Q: The target is serine acetyltransferase, with this sequence: MFARIREDIASVFERDPAARNTWEVLTCYPGLHAIWAHLISHWLWTHGLRWLARLNSNLARLITGIEIHPGARIGRRFFIDHGMGVVIGETAEIGDDVTLYQGVTLGGTSWNKGKRHPTLGNGVVVGAGAKVLGPFTVGDNARIGSNAVVVKEVPPGATAIGIPGRIVREQAPSEHVQNLAQRYGFDAYGLSKDMPDPVANAFSAMVEHIHKLDERVGQLCKAMHQLDARMPENGLPELDVPAEFGGEPDAPVAKGSEEHCEDGK

The starting minibinder is: GIDEYVVLNYDASDVPEEELEDYAIAAAWLAHEANGYSVFDGKQYAFEVRFRMASGRIVPFEVMIRGIDLDVRRLDSPLRQ

Predicted complex (target, then binder):
Amino acid sequence: MFARIREDIASVFERDPAARNTWEVLTCYPGLHAIWAHLISHWLWTHGLRWLARLNSNLARLITGIEIHPGARIGRRFFIDHGMGVVIGETAEIGDDVTLYQGVTLGGTSWNKGKRHPTLGNGVVVGAGAKVLGPFTVGDNARIGSNAVVVKEVPPGATAIGIPGRIVREQAPSEHVQNLAQRYGFDAYGLSKDMPDPVANAFSAMVEHIHKLDERVGQLCKAMHQLDARMPENGLPELDVPAEFGGEPDAPVAKGSEEHCEDGK
Amino acid sequence: GIDEYVVLNYDASDVPEEELEDYAIAAAWLAHEANGYSVFDGKQYAFEVRFRMASGRIVPFEVMIRGIDLDVRRLDSPLRQ
């Protein structure tokens, strides 16, 4: 226990140039707090005290903004930088010397029990906002670009970027990755020196995608007003306004529904 | 039951049909985040992702998201769910 704690503190100094002293690391690093709380939660989980494990994990999330399911298996010198919004699923396996940035999700591709969350090898770095979804392996020392959505295995040492994630190589990328990247232009910025101006392309694609979504919600709102706009909380509307690849629907704002269409008339 | 249902349309004329499932998963997660949906509320969010192929045919997928776990199926498959 104490050797693990000292090791974790030491690893913060190696990875975060802003770390000044041990007191600051102990008191001001919510990533460490979440990891140490998880050691307790995982112990409880594996010893049959699952309700207490879940309760402790929920309390840690309330304090740190980081959710680690008690079932997750986490190696040594795990580092969560900034941390707000990190979510780690029940069957995730994380090796040694892994770094996660804020907003990372290790999610699953099945609601069935069993292995459904990713395995991160040793030394893996996952950029801010990235989603790693499914029961595949991210090989040792691989890097996942910020905001990437990775749904397939990543070879050791490789870099995956984009939506859906693609491996950055000298070889031509697969046709589906190239087409989606071109159409939506979303690449993680800053992960490779050989990448063309990826930030500008990513922002342009995101803005275009959001604009298309906004147009479709507006079209849907107009159709709903013409038909009877009782609210979608009662089920799914039977509107085919976006049956064609036309405009984009407006994104719901904070309220989580399509009901932000009062100005669509 | 399904708490929210969202329809997404994309042009996939250059995408091999066997790879569309990966695109559907990615598109659904992007939309989930763009709509500000929570992974903590226990709600189920459904995304019908429709891909327009070069032939003009529409290949629809359903992606169901609850928390950080999803389930995907193709809606026009002979193995209908």

A: Every structure and binding outcome here is a computed prediction, not an experimental measurement.

Q: What does E4->Q do in the binder's first strand?

A: It is predicted to be neutral. Neither side chain makes a steady contact with the target, so the charge seems to matter little. The starting design remains the reference, against which each step is compared.

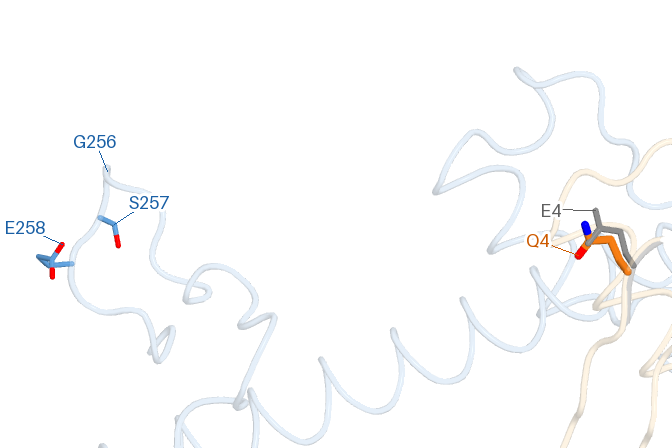
E4->Q near target G256, S257 and E258, with the old side chain gray, the new one orange and target residues blue. Only one of the repeated predictions is pictured each time, with dashes for its possible hydrogen bonds; a bond that most other predictions lack is treated as absent in the text.

Q: And V6->K, in the same strand?

A: The prediction is neutral here too. The binder shifts its pose, but neither valine nor lysine engages the target steadily. The reference keeps V6.

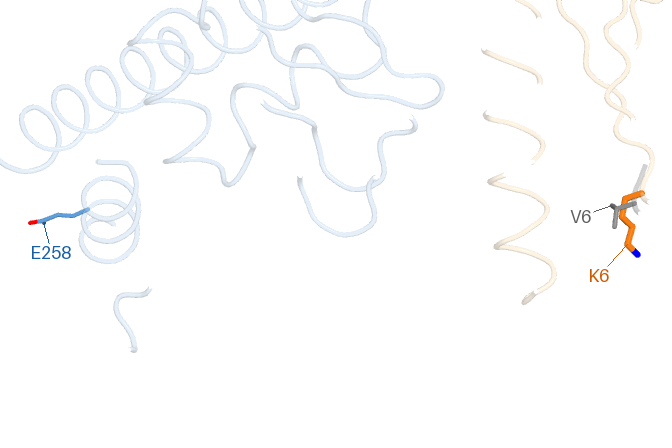
V6->K with target E258.

Q: What about D69->G in the fourth strand?

A: This is predicted to be strongly deleterious. Binder D69 forms a salt bridge with target R116 and hydrogen bonds to target H117 and the backbone of G108, while its own backbone bonds to target W111. With glycine, the binder has no reliable placement. Losing the carboxylate probably dismantles this network, and added flexibility may contribute. D69 stays.

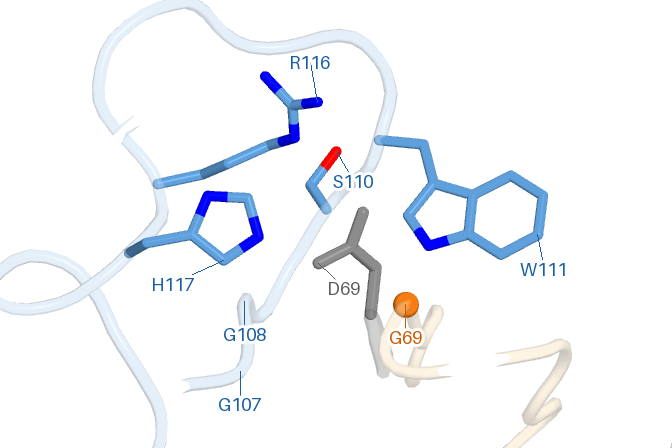
D69->G with target G108, W111, R116 and H117.

Q: How does I68->Q fare, in the loop just before that?

A: The predicted effect is large and deleterious. Binder I68 nestles against target V87, T105 and G107 and makes a backbone hydrogen bond with G108. Glutamine leaves the binding mode uncertain, perhaps because it fits that snug patch poorly. It is not kept.

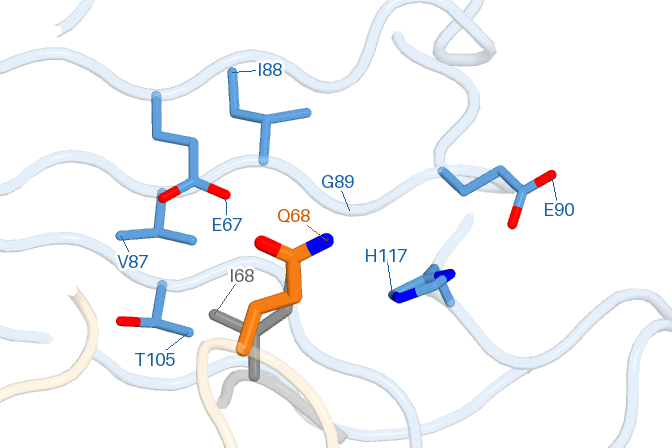
I68->Q with target V87, G89 and T105.

Q: And I68->E?

A: It is predicted to be deleterious, though less so. Glutamate keeps the backbone bond and touches target V87, G89 and G107, but sits near the like charge of target E67. The pose shifts, and binder D69 loses its bond to target W111. The contacts don't explain why glutamate fares better than glutamine. I68 remains.

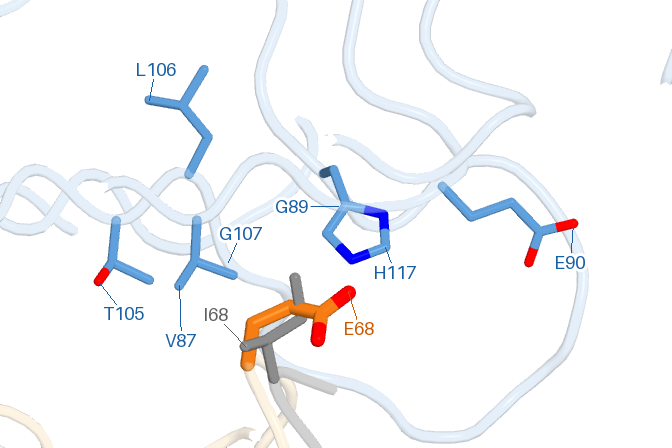
I68->E with target V87, G89, T105 and G107.

Q: What comes of F51->L/D69->E, in the second and fourth strands?

A: The pair is predicted to be deleterious and is dropped. Binder position 51 has no steady target contact either way. E69 still reaches target R116 and H117 but lacks the bonds to G108 and W111. The pose moves, and binder R66 loses touch with target W111. Glutamate may be too long for the network, though this step cannot separate the substitutions.

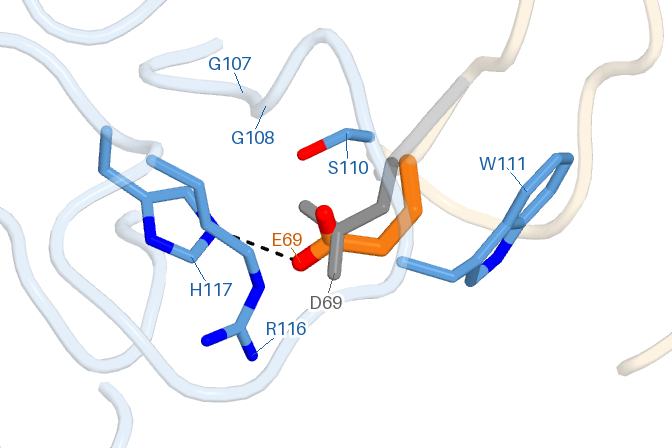
D69->E with target G108, W111, R116 and H117.

Q: What does the loop substitution V39->W do?

A: A strongly deleterious effect is predicted. Binder V39 only grazes target V87, and with tryptophan no dependable complex emerges. There may be no room for so large a ring. V39 stays.

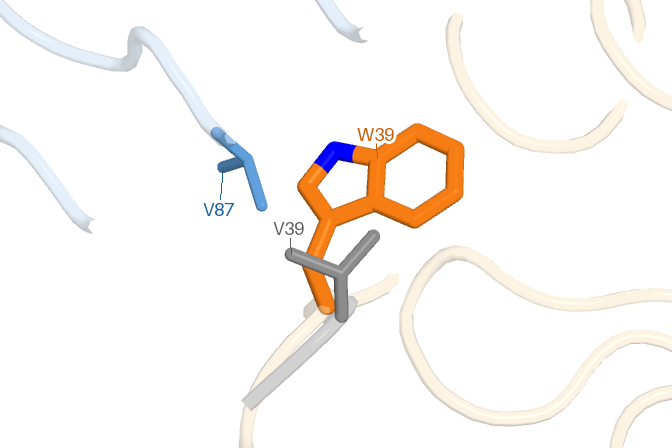
V39->W with target V87.

Q: And D71->N, in the fourth strand?

A: It is predicted to be beneficial and becomes the reference. Both residues lie against target W111, so the contacts alone don't explain the gain. An uncharged amide may be easier than a carboxylate to shield from water beside an aromatic ring.

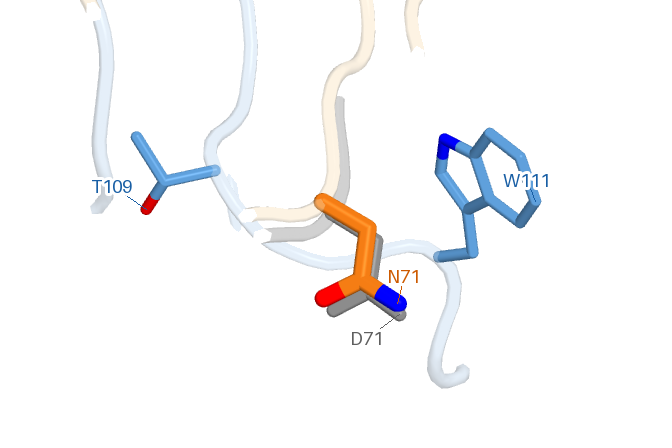
D71->N with target T109 and W111.

Q: How about D22->L/L70->V, in the first helix and fourth strand?

A: Together they are predicted to be strongly deleterious. Binder D22 touches target V151, K152 and P164 and forms a salt bridge with K152. Binder L70 rests on target T109 and makes backbone bonds with G108 and S110. The variant has no trustworthy pose. Either the lost charge or the shorter, differently branched valine could be responsible, and neither is kept.

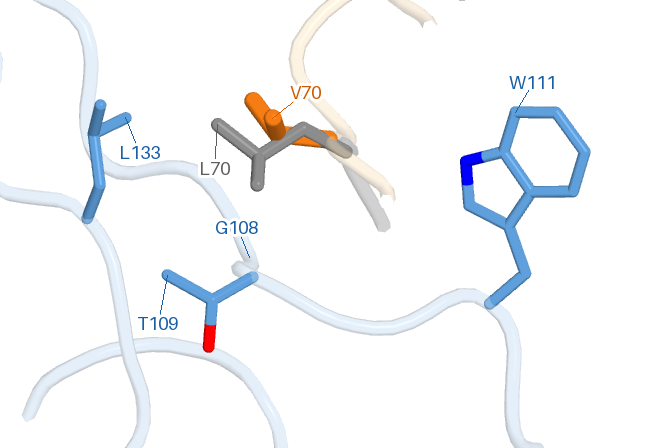
L70->V with target G108, T109, W111 and L133.

Q: What happens with I68->L?

A: This is predicted to be strongly deleterious. Leucine is as large and hydrophobic as isoleucine, yet the fit against target V87, T105 and G107 gives way to an uncertain pose. Alongside the glutamine and glutamate results, this suggests that isoleucine's particular shape matters. The reference retains it.

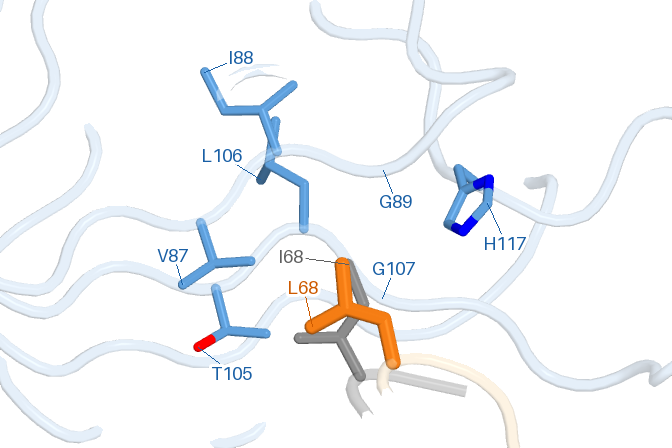
I68->L with target V87, T105 and G107.

Q: And F40->D, in a binder loop?

A: The prediction is deleterious. The ring of binder F40 lies across target R61, E67 and V87. Aspartate gains a salt bridge with R61 but gives up that broad contact, and one ion pair apparently cannot compensate. F40 stays.

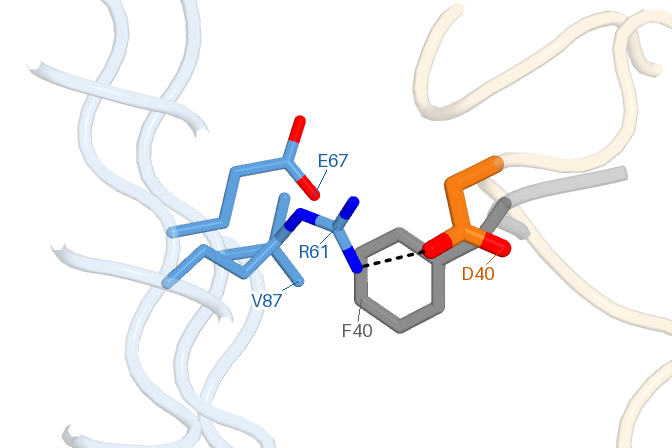
F40->D with target R61, E67 and V87.

Q: What about A54->D/I68->E, both in loops?

A: The combination is predicted to be deleterious and is set aside. Binder position 54 has no steady partner before or after. E68 again trades target T105 for G89 and approaches the negative charge of target E67. Binder D69 loses its bond to target W111, and binder D22 its contact with target P164. I68->E was unfavorable alone, so it is the likely cause.

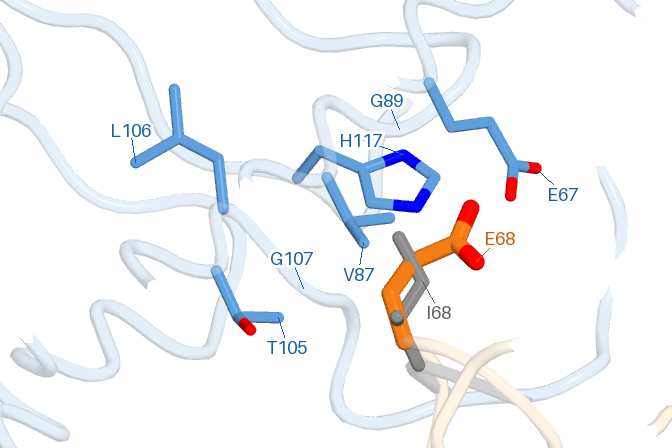
I68->E with target E67, V87, G89 and T105.

Q: How does S77->E fare, near the binder's C-terminus?

A: It is predicted to be neutral. Neither residue holds a contact with the target from this loop, which plausibly explains the tolerance. The reference is unchanged.

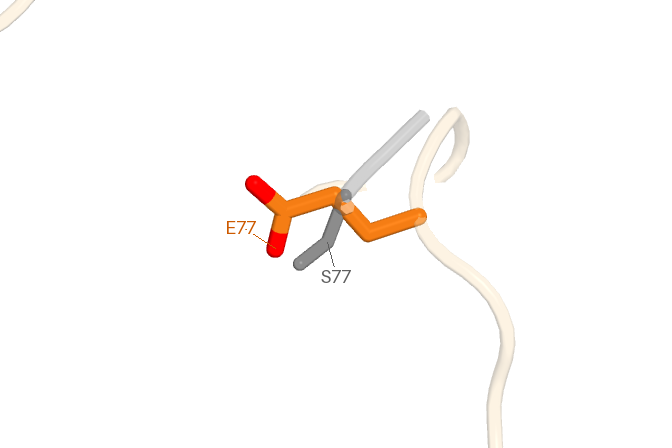
S77->E, with no target residue close enough to draw.

Q: And L70->I?

A: A large deleterious effect is predicted. Like leucine, isoleucine touches target T109 and makes backbone bonds with G108 and S110, so the contacts leave the loss unexplained. Branching next to the backbone, shared with the valine tried earlier, may fit poorly here. L70 stays.

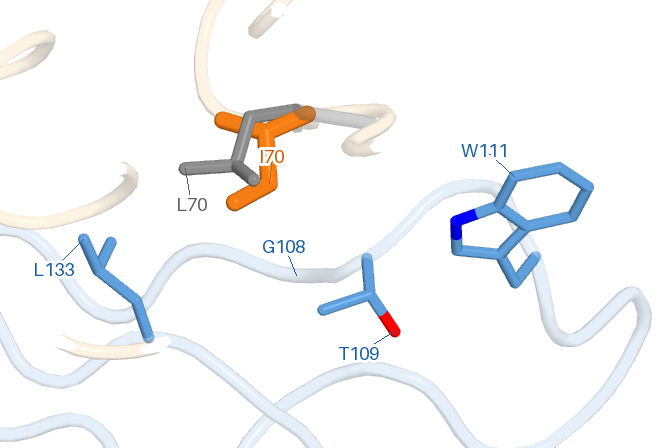
L70->I with target G108, T109, W111 and L133.

Q: What does Q44->I do in the second strand?

A: It is predicted to be beneficial and joins N71 in the new reference. Both side chains touch target W111, but isoleucine offers the ring a wholly nonpolar surface and generally suits strands, which may explain the gain. The improvement comes despite binder A26 losing contact with target I163.

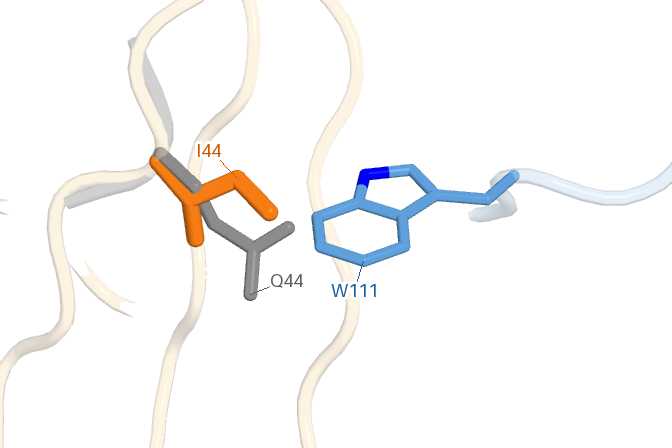
Q44->I with target W111, the old binder laid onto the new pose.

Q: What about A26->H in the first helix?

A: That is predicted to be strongly deleterious. The methyl group of binder A26 tucks against target V149 and P164, and histidine leaves the binder without a convincing placement. A bulky polar ring probably cannot fit this close hydrophobic contact. A26 stays.

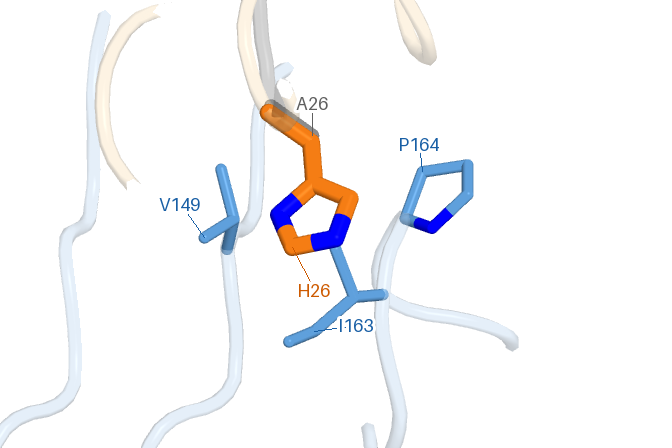
A26->H with target V149, I163 and P164.

Q: And R50->H/E62->L, in the second and third strands?

A: The pair is predicted to be beneficial, and both enter the reference. Neither binder position contacts the target steadily, before or after, so the interface offers no direct explanation. An effect on the binder's own sheet is possible, but neither substitution can be credited alone.

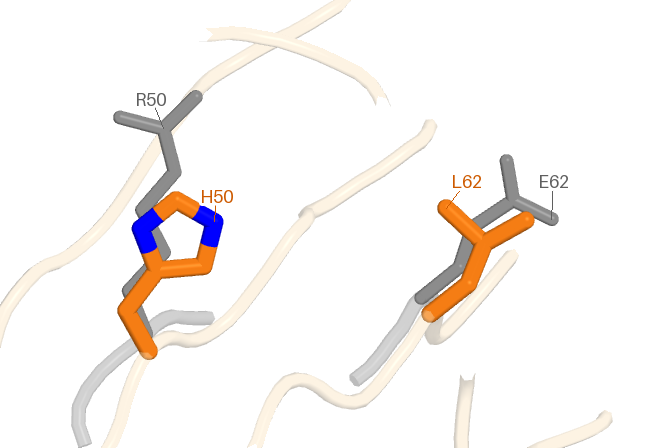
R50->H/E62->L, with no target residue close enough to draw.

Q: Which design is best overall?

A: The one carrying Q44->I/R50->H/E62->L/D71->N, which is predicted to bind far better than the start, with a confidently modelled interface. Its sequence is: GIDEYVVLNYDASDVPEEELEDYAIAAAWLAHEANGYSVFDGKIYAFEVHFRMASGRIVPFLVMIRGIDLNVRRLDSPLRQ

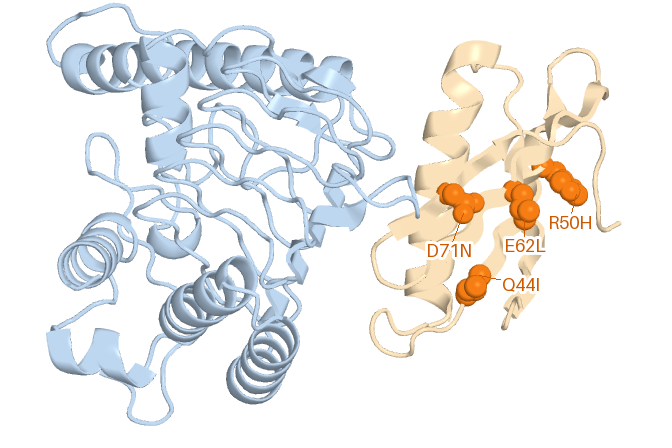
The final complex, with the target pale blue, the binder pale orange and side chains that differ from the start as orange spheres.

Q: What does this target want from a binder?

A: The predictions favor a precisely fitted stretch at binder positions 68 to 70, hydrogen bonded along the target backbone around G108. They favor isoleucine at 68 against target V87, T105 and G107, aspartate at 69 for target R116 and H117, and leucine at 70 against target T109. Even close chemical relatives fare worse at 68 and 70.

Around target W111, which binder M64 and R66 also touch, they favor hydrophobic I44 and uncharged N71. Across target R61, E67 and V87, they prefer the ring of binder F40 to a salt bridge.

The binder's first helix covers another patch, with Y23, I25, A26, W29 and L30 meeting target L133, V149, V151, I163 and P164. Binder D22 and E33 pair with target K152 and K131 in the final model, though only A26 in this helix is varied alone. Away from the interface, binder positions 4, 6 and 77 tolerate the changes tried, and H50 with L62 is favored as a pair.

The predictions argue against bulky rings at binder positions 26 and 39, an acid at 68 near target E67, branching next to the backbone at 70, and removing the carboxylate at 69.